Target, a bacterial Archease domain-containing protein: MNAASGHPNEGGVMETGQASATREARPWGEHLARGPEHWVRGRGRSLEEAFEQAAVALCALVVDRDAVEVREEAELVCEATELDRLLADWLRAVVHKMASRHLLFRCFAVRMDGTRLFGHAFGEPWDRERHPSARDVRGVSLVGTRVCQGADGLWTAECEVEL

Starting binder, an antibody Fv: VH: EVQLQESGPSLVKPSQTLSLTCSVTGVSITLYNKNWIRKFPGNKFEYMGYIKPSGDTYYNPSLKSRISFTRDTSKNQFYLKLNSVTTEDTATYYCAIGNLFIWGAGTTVTVSS VL: DVVMTQSPVSLPVSLGDQASISCRSSQSLVDEDGDTDLHWFLQKPGQSPKLLIYKVSYRFSGVPDRFSGSGSGTDFTFKISRVEAEDLGVYFCFQSLQDPITFGGGTKLEIK

Co-folded model of the target and the binder:
């Protein structure tokens, strides 16, 4: 989140060594080319940001994110003792909520407390006219799911997604 | 840290309009439901309603269309107006955000002559 | 409106005791996702309400393990395994399944 009161998860552009001069990498999500399936990755300065951005990247596989407005919020809860499992469960919960409530999400806020993840998902009901090319996610794979923190302190959360 | 603070008059005369402001720091209100709840003497809470991120509102029918909510996301504030108050509207008024509530500190409003 | 009935109204305890509070709803609180939309909060004297348990049994962030919730359908229980001085105050249940959100009448936890 940037310094202004604003949207939880816009991702970022690089800066420098003091608070403003040490560029805090803006959190971001990305898609990886690794064989026939889709891979999503979230990155951020915290575990929470990485999980948020992994979910953003997942939702970008479903629909053009720019076409999704925030009209509602939904809550998600996951619990697992291992971070790889927690990430997979988090992304599965997002997929399940989209399917069960017919929602599309634009952004997320995640808080973690020990082995529990509290998530907020923000978006709107799927609308045939605004979201004509939205598609389903079939699953999230635990194999290959990876959560780690690099030497630079940057967290990475990546997962294979089946469309 | 997310904080909500209610502000407005502590005393309002019957038949007047009660206006309250909720000021929020630590998070943008744009994405969250914005709620008003009041607590009567005797620990009785009453949910007054919400504004969704879309701007759509819900008002508790018990307030008989006397209330309206508005927001100003550029100030990170949202507002309550309650018309035609009576002594039965004497309560502590809370603002809250989210579906499970992060509550403000509350402001006590007395309605009397 | 969904009626929420809470008992007891007052619960005197000694420190270290277990405390148990009942909440009943006039109808099932199970939502379309299969979750049960029953939650608990505490208000200490002079303080804002604080969420403790949501969706029956999930502890909110920062809430100690001695707090727990259980139940299903229309009958719910909130427990404190070992009461501490900081736990004193009034506990409330509430439901968020149907608008308007409705609250129990409160249970005052106090020292004998």
């Amino acid at each position: 989140m940037n310094a202004a009161s604003g949207h939880p998860n816009e991702g970022g552009v690089m800066e420098t060594g003091q608070a403003s001069a040490t560029r805090e990498a803006r959190p971001w999500g990305e898609h990886l080319a690794r064989g026939p399936e889709h891979w999503v990755r979230g990155r951020g300065r915290s575990l929470e940001e990485a999980f948020e951005q992994a979910a953003v990247a997942l939702c970008a596989l479903v629909v053009d994110r720019d076409a999704v407005e925030v009209r509602e919020e939904a809550e998600l809860v996951c619990e697992a003792t291992e971070l790889d499992r927690l990430l997979a469960d988090w992304l599965r919960a997002v997929v399940h909520k989209m399917a069960s409530r017919h929602l599309l999400f634009r952004c997320f806020a995640v808080r973690m407390d020990g082995t529990r993840l509290f998530g907020h998902a923000f978006g709107e009901p799927w609308d045939r006219e605004r979201h004509p090319s939205a598609r389903d996610v079939r699953g999230v794979s635990l194999v290959g799911t990876r959560v780690c923190q690099g030497a630079d302190g940057l967290w990475t959360a990546e997962c294979e997604v089946e469309l | 840290e997310v904080q909500l603070q209610e502000s407005g008059p502590s005393l309002v005369k019957p038949s007047q309009t009660l206006s309250l402001t909720c000021s929020v720091t630590g998070v943008s209100i744009t994405l969250y439901n914005k709620n008003w709840i009041r607590k009567f003497p005797g620990n009785k809470f009453e949910y007054m309603g919400y504004i969704k991120p879309s701007g759509d509102t819900y008002y508790n029918p018990s307030l008989k269309s006397r209330i309206s909510f508005t927001r100003d996301t550029s100030k990170n504030q949202f507002y309550l107006k309650l018309n035609s108050v009576t002594t039965e509207d004497t309560a502590t008024y809370y603002c809250a955000i989210g579906n499970l509530f992060i509550w403000g500190a509350g402001t006590t409003v007395t309605v009397s002559s | 409106d969904v009626v929420m009935t809470q008992s007891p109204v007052s619960l005197p305890v000694s420190l270290g005791d277990q405390a148990s509070i009942s909440c009943r709803s006039s109808q099932s609180l199970v939502d379309e996702d299969g979750d049960t939309d029953l939650h608990w909060f505490l208000q200490k004297p002079g303080q804002s309400p604080k969420l403790l348990i949501y969706k029956v049994s999930y502890r909110f962030s920062g809430v100690p393990d001695r707090f727990s919730g259980s139940g299903s359908g229309t009958d719910f229980t909130f427990k404190i395994s070992r009461v501490e001085a900081e736990d004193l105050g009034v506990y409330f249940c509430f439901q968020s399944l149907q608008d308007p959100i409705t609250f129990g009448g409160g249970t005052k936890l106090e020292i004998k």

The site centers on target strands carrying E73, E75, V77, F118, H120 and F122, along with the V70–E72 loop and a helix bearing K97 and R101. Binder residues are marked HC (heavy chain) or LC (light chain), and unmarked residues are the target's. Numbering is sequential along each chain. All structures and outcomes here are computed predictions, not assay results.

## Variant 1: LC F60→K

Q: Is the binder predicted to bind better or worse after LC F60→K?

A: Far worse. LC F60, in CDR-L2, only grazes R111 and D113, yet with lysine the binder cannot be placed reliably. A positive charge near R111, or the loss of a ring supporting the loop, may be responsible. The starting binder remains the working design, the one on which each variant is built.

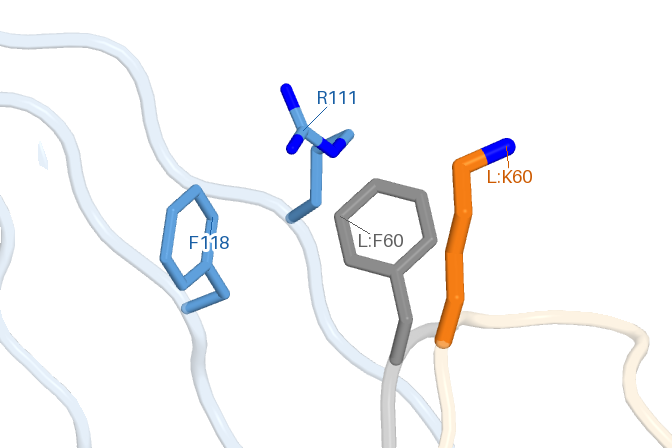
LC F60→K near R111 and F118, with the old side chain gray, the new one orange and target residues blue. Dashes in these pictures mark polar contacts in a single prediction; a bond that most other predictions lack is treated as absent in the text.

## Variant 2: HC P53→L

Q: If built, would the HC P53→L variant be expected to beat the working design?

A: No, it would probably fall far short. HC P53, in CDR-H2, rests against V70, R71 and E72, and leucine leaves no dependable binding arrangement. The longer, branched side chain may not fit this turn.

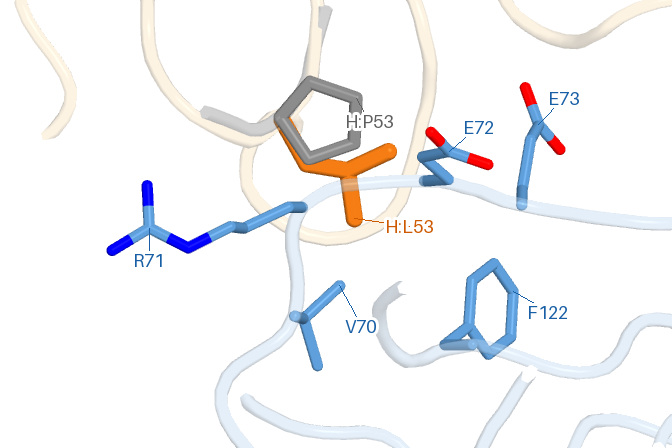
HC P53→L laid onto the earlier design's pose, beside V70, R71 and E72.

## Variant 3: HC Y32→F and HC N99→S

Q: Is HC Y32→F with HC N99→S predicted to be an improvement?

A: No, a step backward. HC Y32, in CDR-H1, lies against H120 and F122, while HC N99, in CDR-H3, hydrogen-bonds to E73 and E75. With a hydroxyl removed from one and the other shortened, the binder's placement becomes uncertain. Neither replacement can be blamed alone.

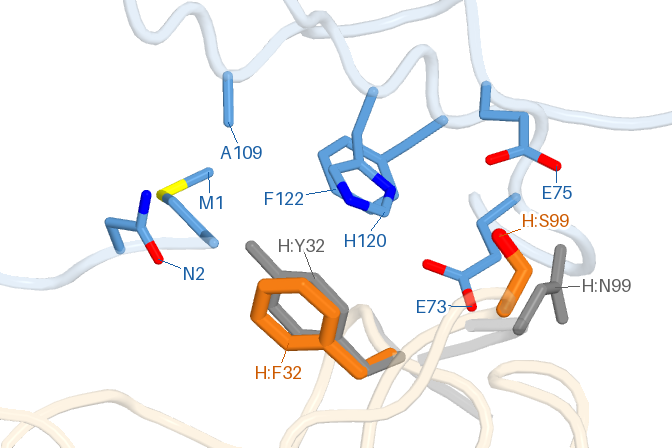
HC Y32→F and HC N99→S with E73, E75, H120 and F122.

## Variant 4: HC P53→A and HC N99→V

Q: Would HC P53→A with HC N99→V be a step backward?

A: No, the prediction is closer to standing still. Alanine touches V70 but loses R71 and E72. Valine gives up asparagine's side-chain hydrogen bonds, keeping its backbone bond to E73 and contact with both glutamates. The binder shifts, pairing LC K55 with E75 and parting LC R59 from R116, so gains may offset losses. Neither replacement is kept.

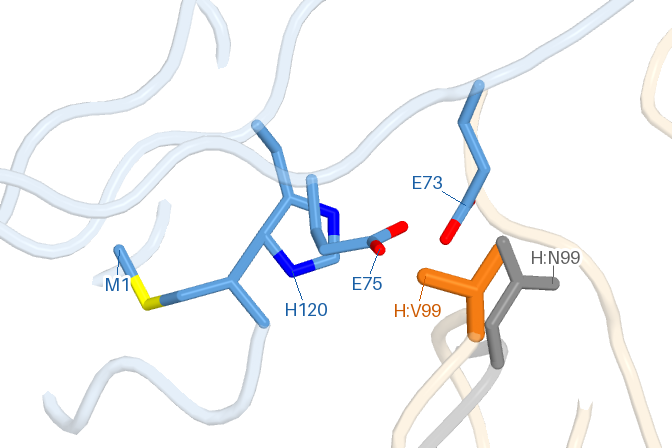
HC N99→V beside E73, E75 and H120.

## Variant 5: HC L31→F and LC S61→W

Q: Should binding be better or worse after HC L31→F and LC S61→W?

A: Far better, by prediction, and both enter the working design. In CDR-H1, phenylalanine keeps leucine's contacts with P8, V70, C107 and F122 and adds E10. In CDR-L2, where serine hardly reaches D113, tryptophan lies against R111 and D113 and hydrogen-bonds to the M112 backbone. HC N99 loses its bond to the E73 backbone. Both rings plausibly bury more surface, but their contributions cannot be separated.

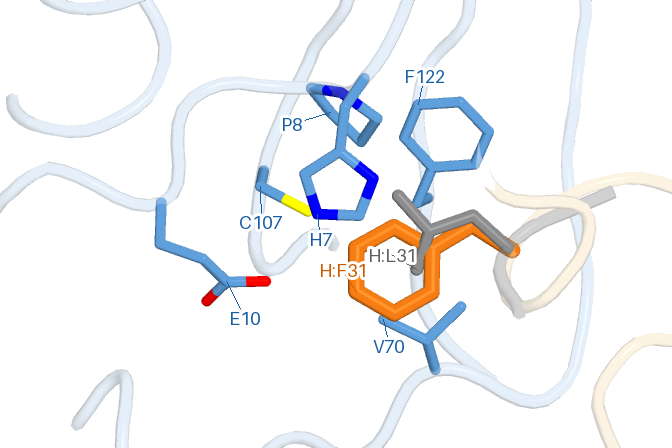
HC L31→F among P8, E10, V70, C107 and F122.

## Variant 6: HC S54→A

Q: Would HC S54→A outdo the working design at binding the target?

A: No, it is predicted to fall far behind. HC S54 touches R71, and their backbones share a hydrogen bond. With alanine, no convincing complex emerges. Alanine has the same backbone groups, so the serine hydroxyl may help hold CDR-H2 in shape.

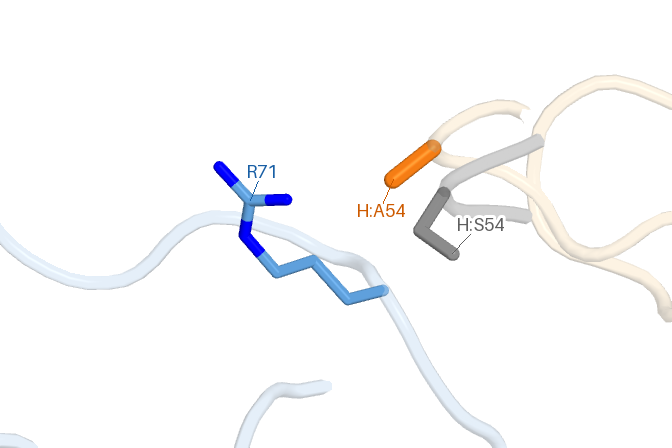
HC S54→A next to R71.

## Variant 7: HC N33→K

Q: Does HC N33→K improve predicted binding?

A: No, it is a large step backward. Lysine keeps the backbone hydrogen bond to E73 but loses asparagine's packing there and forms no salt bridge. Although HC N99 regains its bond to the E73 backbone, HC P53 leaves R71 and E72, and HC S54 loses its bond to R71. The long side chain may displace neighboring CDR-H2.

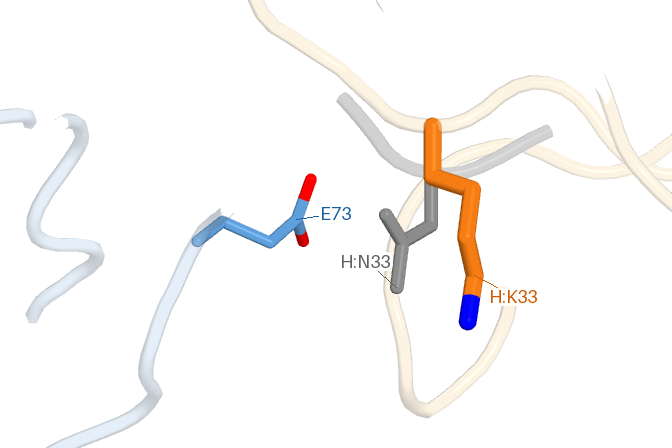
HC N33→K next to E73.

## Variant 8: HC Y32→F

Q: Would HC Y32→F alone set the binder back?

A: Yes, predicted binding worsens sharply. The ring still meets H120 and F122, but tyrosine's hydrogen bond to the G6 backbone disappears, while HC N99 recovers its bond to the E73 backbone. The hydroxyl appears important, though these small contact changes hardly explain so large a drop.

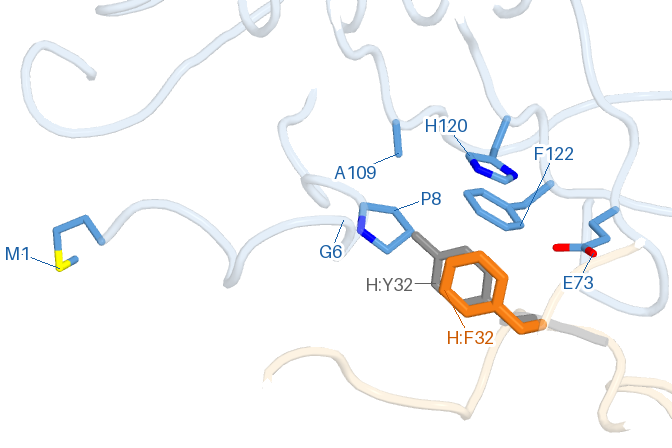
HC Y32→F with G6, H120 and F122.

## Variant 9: HC K52→N

Q: Is binding expected to be stronger or weaker after HC K52→N?

A: Much weaker, apparently. HC K52, in CDR-H2, forms a salt bridge with E72. Asparagine is shorter and uncharged, and the binder no longer settles into a clear position, which suggests that the charge pair anchors this loop.

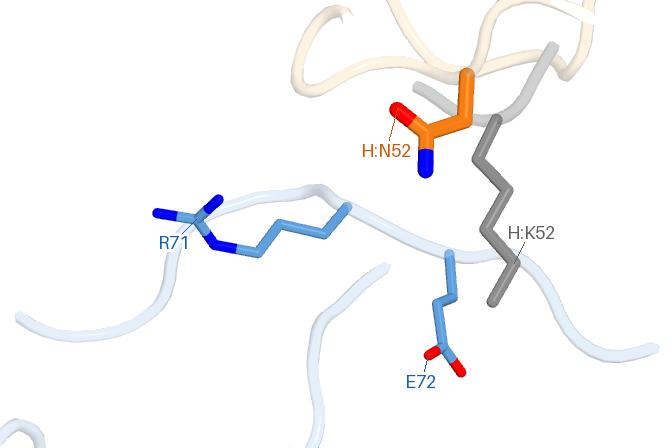
HC K52→N beside R71 and E72.

## Variant 10: HC G98→S

Q: Assuming it were made, would HC G98→S beat the working design?

A: Yes, according to the prediction, and it is carried forward. Glycine in CDR-H3 only brushes E73, E75 and H120, whereas serine hydrogen-bonds to H120. HC Y32 gains contact with E73 as HC N33 loses its backbone bond there. A small hydroxyl group seems to suit this polar gap.

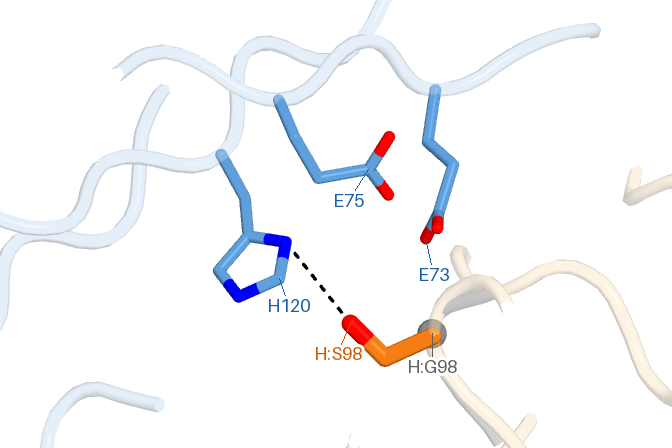
HC G98→S among E73, E75 and H120.

## Variant 11: HC P53→T

Q: Is HC P53→T predicted to improve on the working design?

A: No, it is a major setback. Threonine keeps V70 but loses R71 and E72, and the bond between HC S54 and R71 breaks. New contacts elsewhere, with G6 and H7 for example, do not compensate. Alanine sheds the same packing in variant 4 without a net penalty, though alongside another replacement, so threonine's branching may be what disturbs the turn.

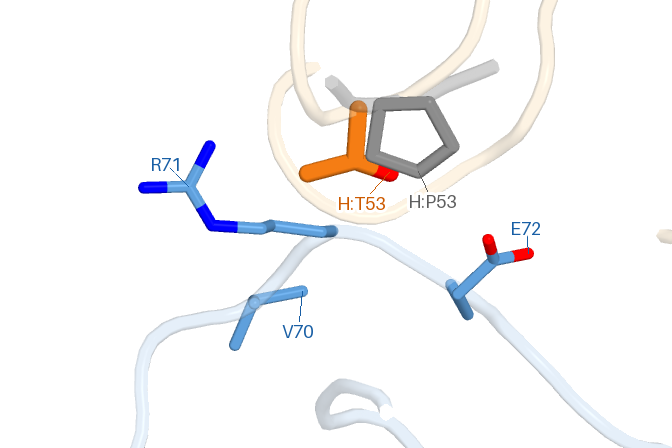
HC P53→T beside V70, R71 and E72.

## Variant 12: HC F101→M

Q: Would HC F101→M be a step backward?

A: No, it is a predicted step forward and joins the working design. Methionine, like phenylalanine, rests against E75 and H120. Around it, HC S98 now hydrogen-bonds to E73, HC N33 trades packing for a backbone bond to E73, and the LC D33 backbone bonds to H96. A flexible side chain may let CDR-H3 and its neighbors settle better.

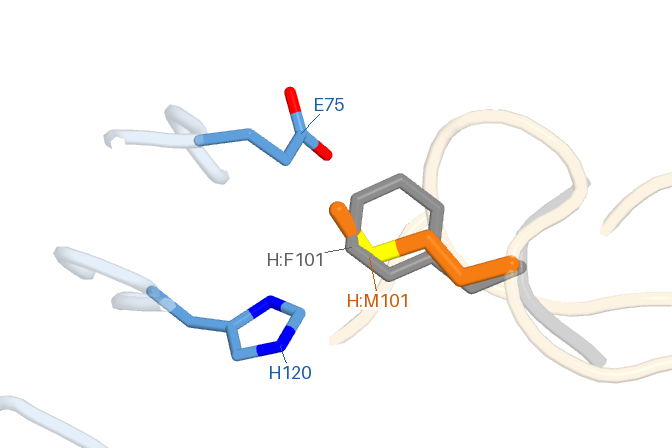
HC F101→M against E75 and H120.

## Variant 13: HC S54→L

Q: Would modelled binding be better or worse after HC S54→L?

A: Worse. Leucine still touches R71, but the bond between their backbones is lost, despite gains elsewhere with S5, H7 and E75. As with alanine, removing the hydroxyl may alter the loop's shape.

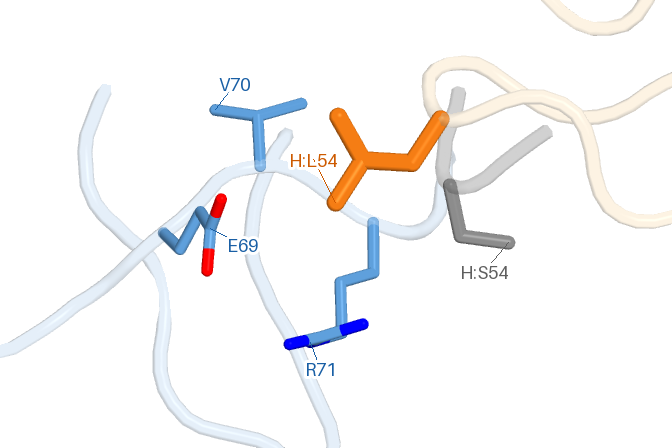
HC S54→L near E69, V70 and R71.

## Variant 14: HC F31→M

Q: Would a binder with HC F31→M surpass the working design?

A: Probably not; they are predicted to be even. Methionine covers the same V70, C107 and F122 patch, suggesting that a large nonpolar side chain serves here without a ring. HC N99 gains a backbone bond to E75, and HC V27 loses contact with M1. Phenylalanine stays.

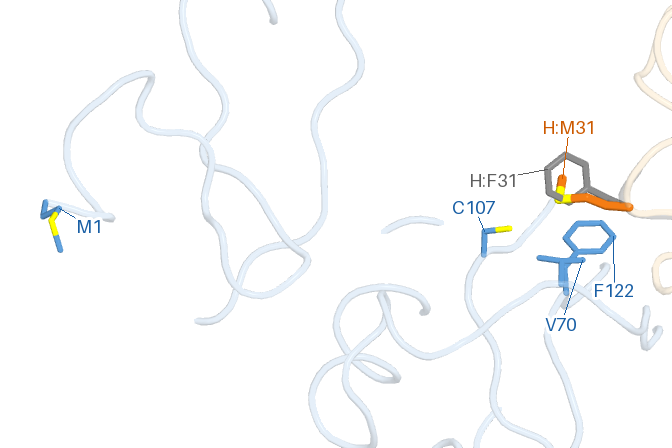
HC F31→M with V70, C107 and F122.

## Variant 15: HC S98→D

Q: Is HC S98→D expected to be an improvement?

A: No, it is far worse. Aspartate touches and hydrogen-bonds to H120, but replaces serine's bond to E73 with a negative charge beside that glutamate. HC Y32 also loses contact with E73 and H120. Charge repulsion is the likely cause.

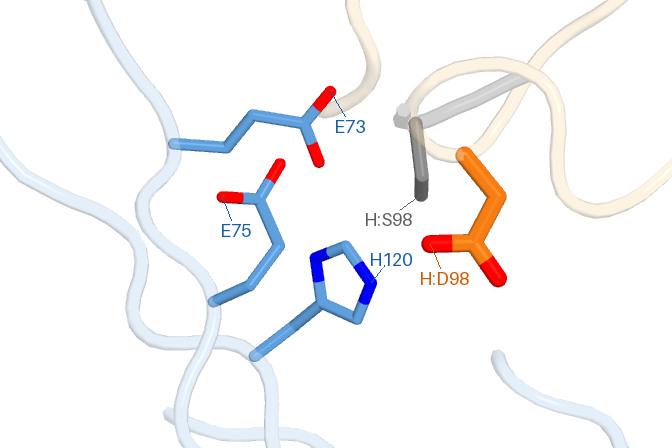
HC S98→D among E73, E75 and H120.

## Variant 16: LC Y58→M

Q: Would LC Y58→M cost the binder ground?

A: No, predicted binding stays about level. Methionine in CDR-L2 keeps tyrosine's contacts with V77, E79 and F118 and adds C78 and R116. Touching more residues brings no clear benefit, and tyrosine stays.

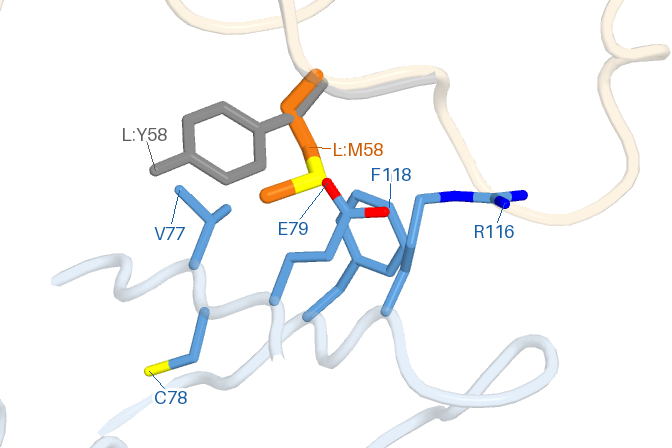
LC Y58→M with V77, C78, E79, R116 and F118.

## Variant 17: HC N99→V and LC W61→S

Q: Would binding be better or worse after HC N99→V and LC W61→S?

A: Neither; it is predicted to be similar, and the pair is not kept. Valine swaps a side-chain hydrogen bond to E75 for a backbone bond and packing. Serine gives up tryptophan's packing and its M112 bond but hydrogen-bonds to R111. Tryptophan therefore looks dispensable in this setting, although the replacements could offset each other.

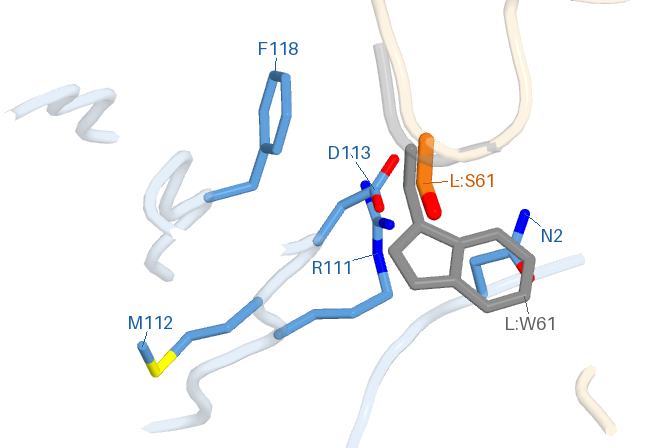
LC W61→S near R111, M112 and D113.

## What this target wants

The best design carries HC L31→F, HC G98→S, HC F101→M and LC S61→W, and is predicted to bind far better than the start, with a confidently modelled interface.

Its sequence: VH: EVQLQESGPSLVKPSQTLSLTCSVTGVSITFYNKNWIRKFPGNKFEYMGYIKPSGDTYYNPSLKSRISFTRDTSKNQFYLKLNSVTTEDTATYYCAISNLMIWGAGTTVTVSS VL: DVVMTQSPVSLPVSLGDQASISCRSSQSLVDEDGDTDLHWFLQKPGQSPKLLIYKVSYRFWGVPDRFSGSGSGTDFTFKISRVEAEDLGVYFCFQSLQDPITFGGGTKLEIK

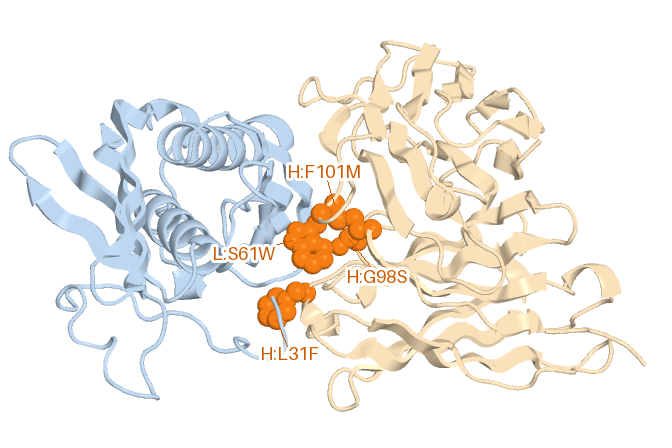
The whole final complex, with the target pale blue, the binder pale orange and side chains that differ from the start as orange spheres.

The predictions favor a heavy chain fitted closely to V70–E75 and the nearby strands. That means a large nonpolar residue at HC 31, tyrosine at HC 32 against H120 and F122, and asparagine at HC 33 beside E73. In CDR-H2 they favor HC K52 paired with E72, compact HC P53, and HC S54 against R71. In CDR-H3 they favor a small, neutral hydrogen-bond donor at HC 98 and flexible methionine at HC 101.

On the light chain, acidic LC D31, LC E32 and LC D33 meet the basic K97 and R101 patch, though no variant tests them. Phenylalanine is preferred to lysine at LC 60. LC 58 accepts methionine, and LC 61 and HC 99 appear tolerant when changed together.

The predictions argue against a negative charge at HC 98, lysine at HC 33, branched side chains at HC 53, and loss of the HC K52 charge or of the hydroxyl at HC 32 or HC 54.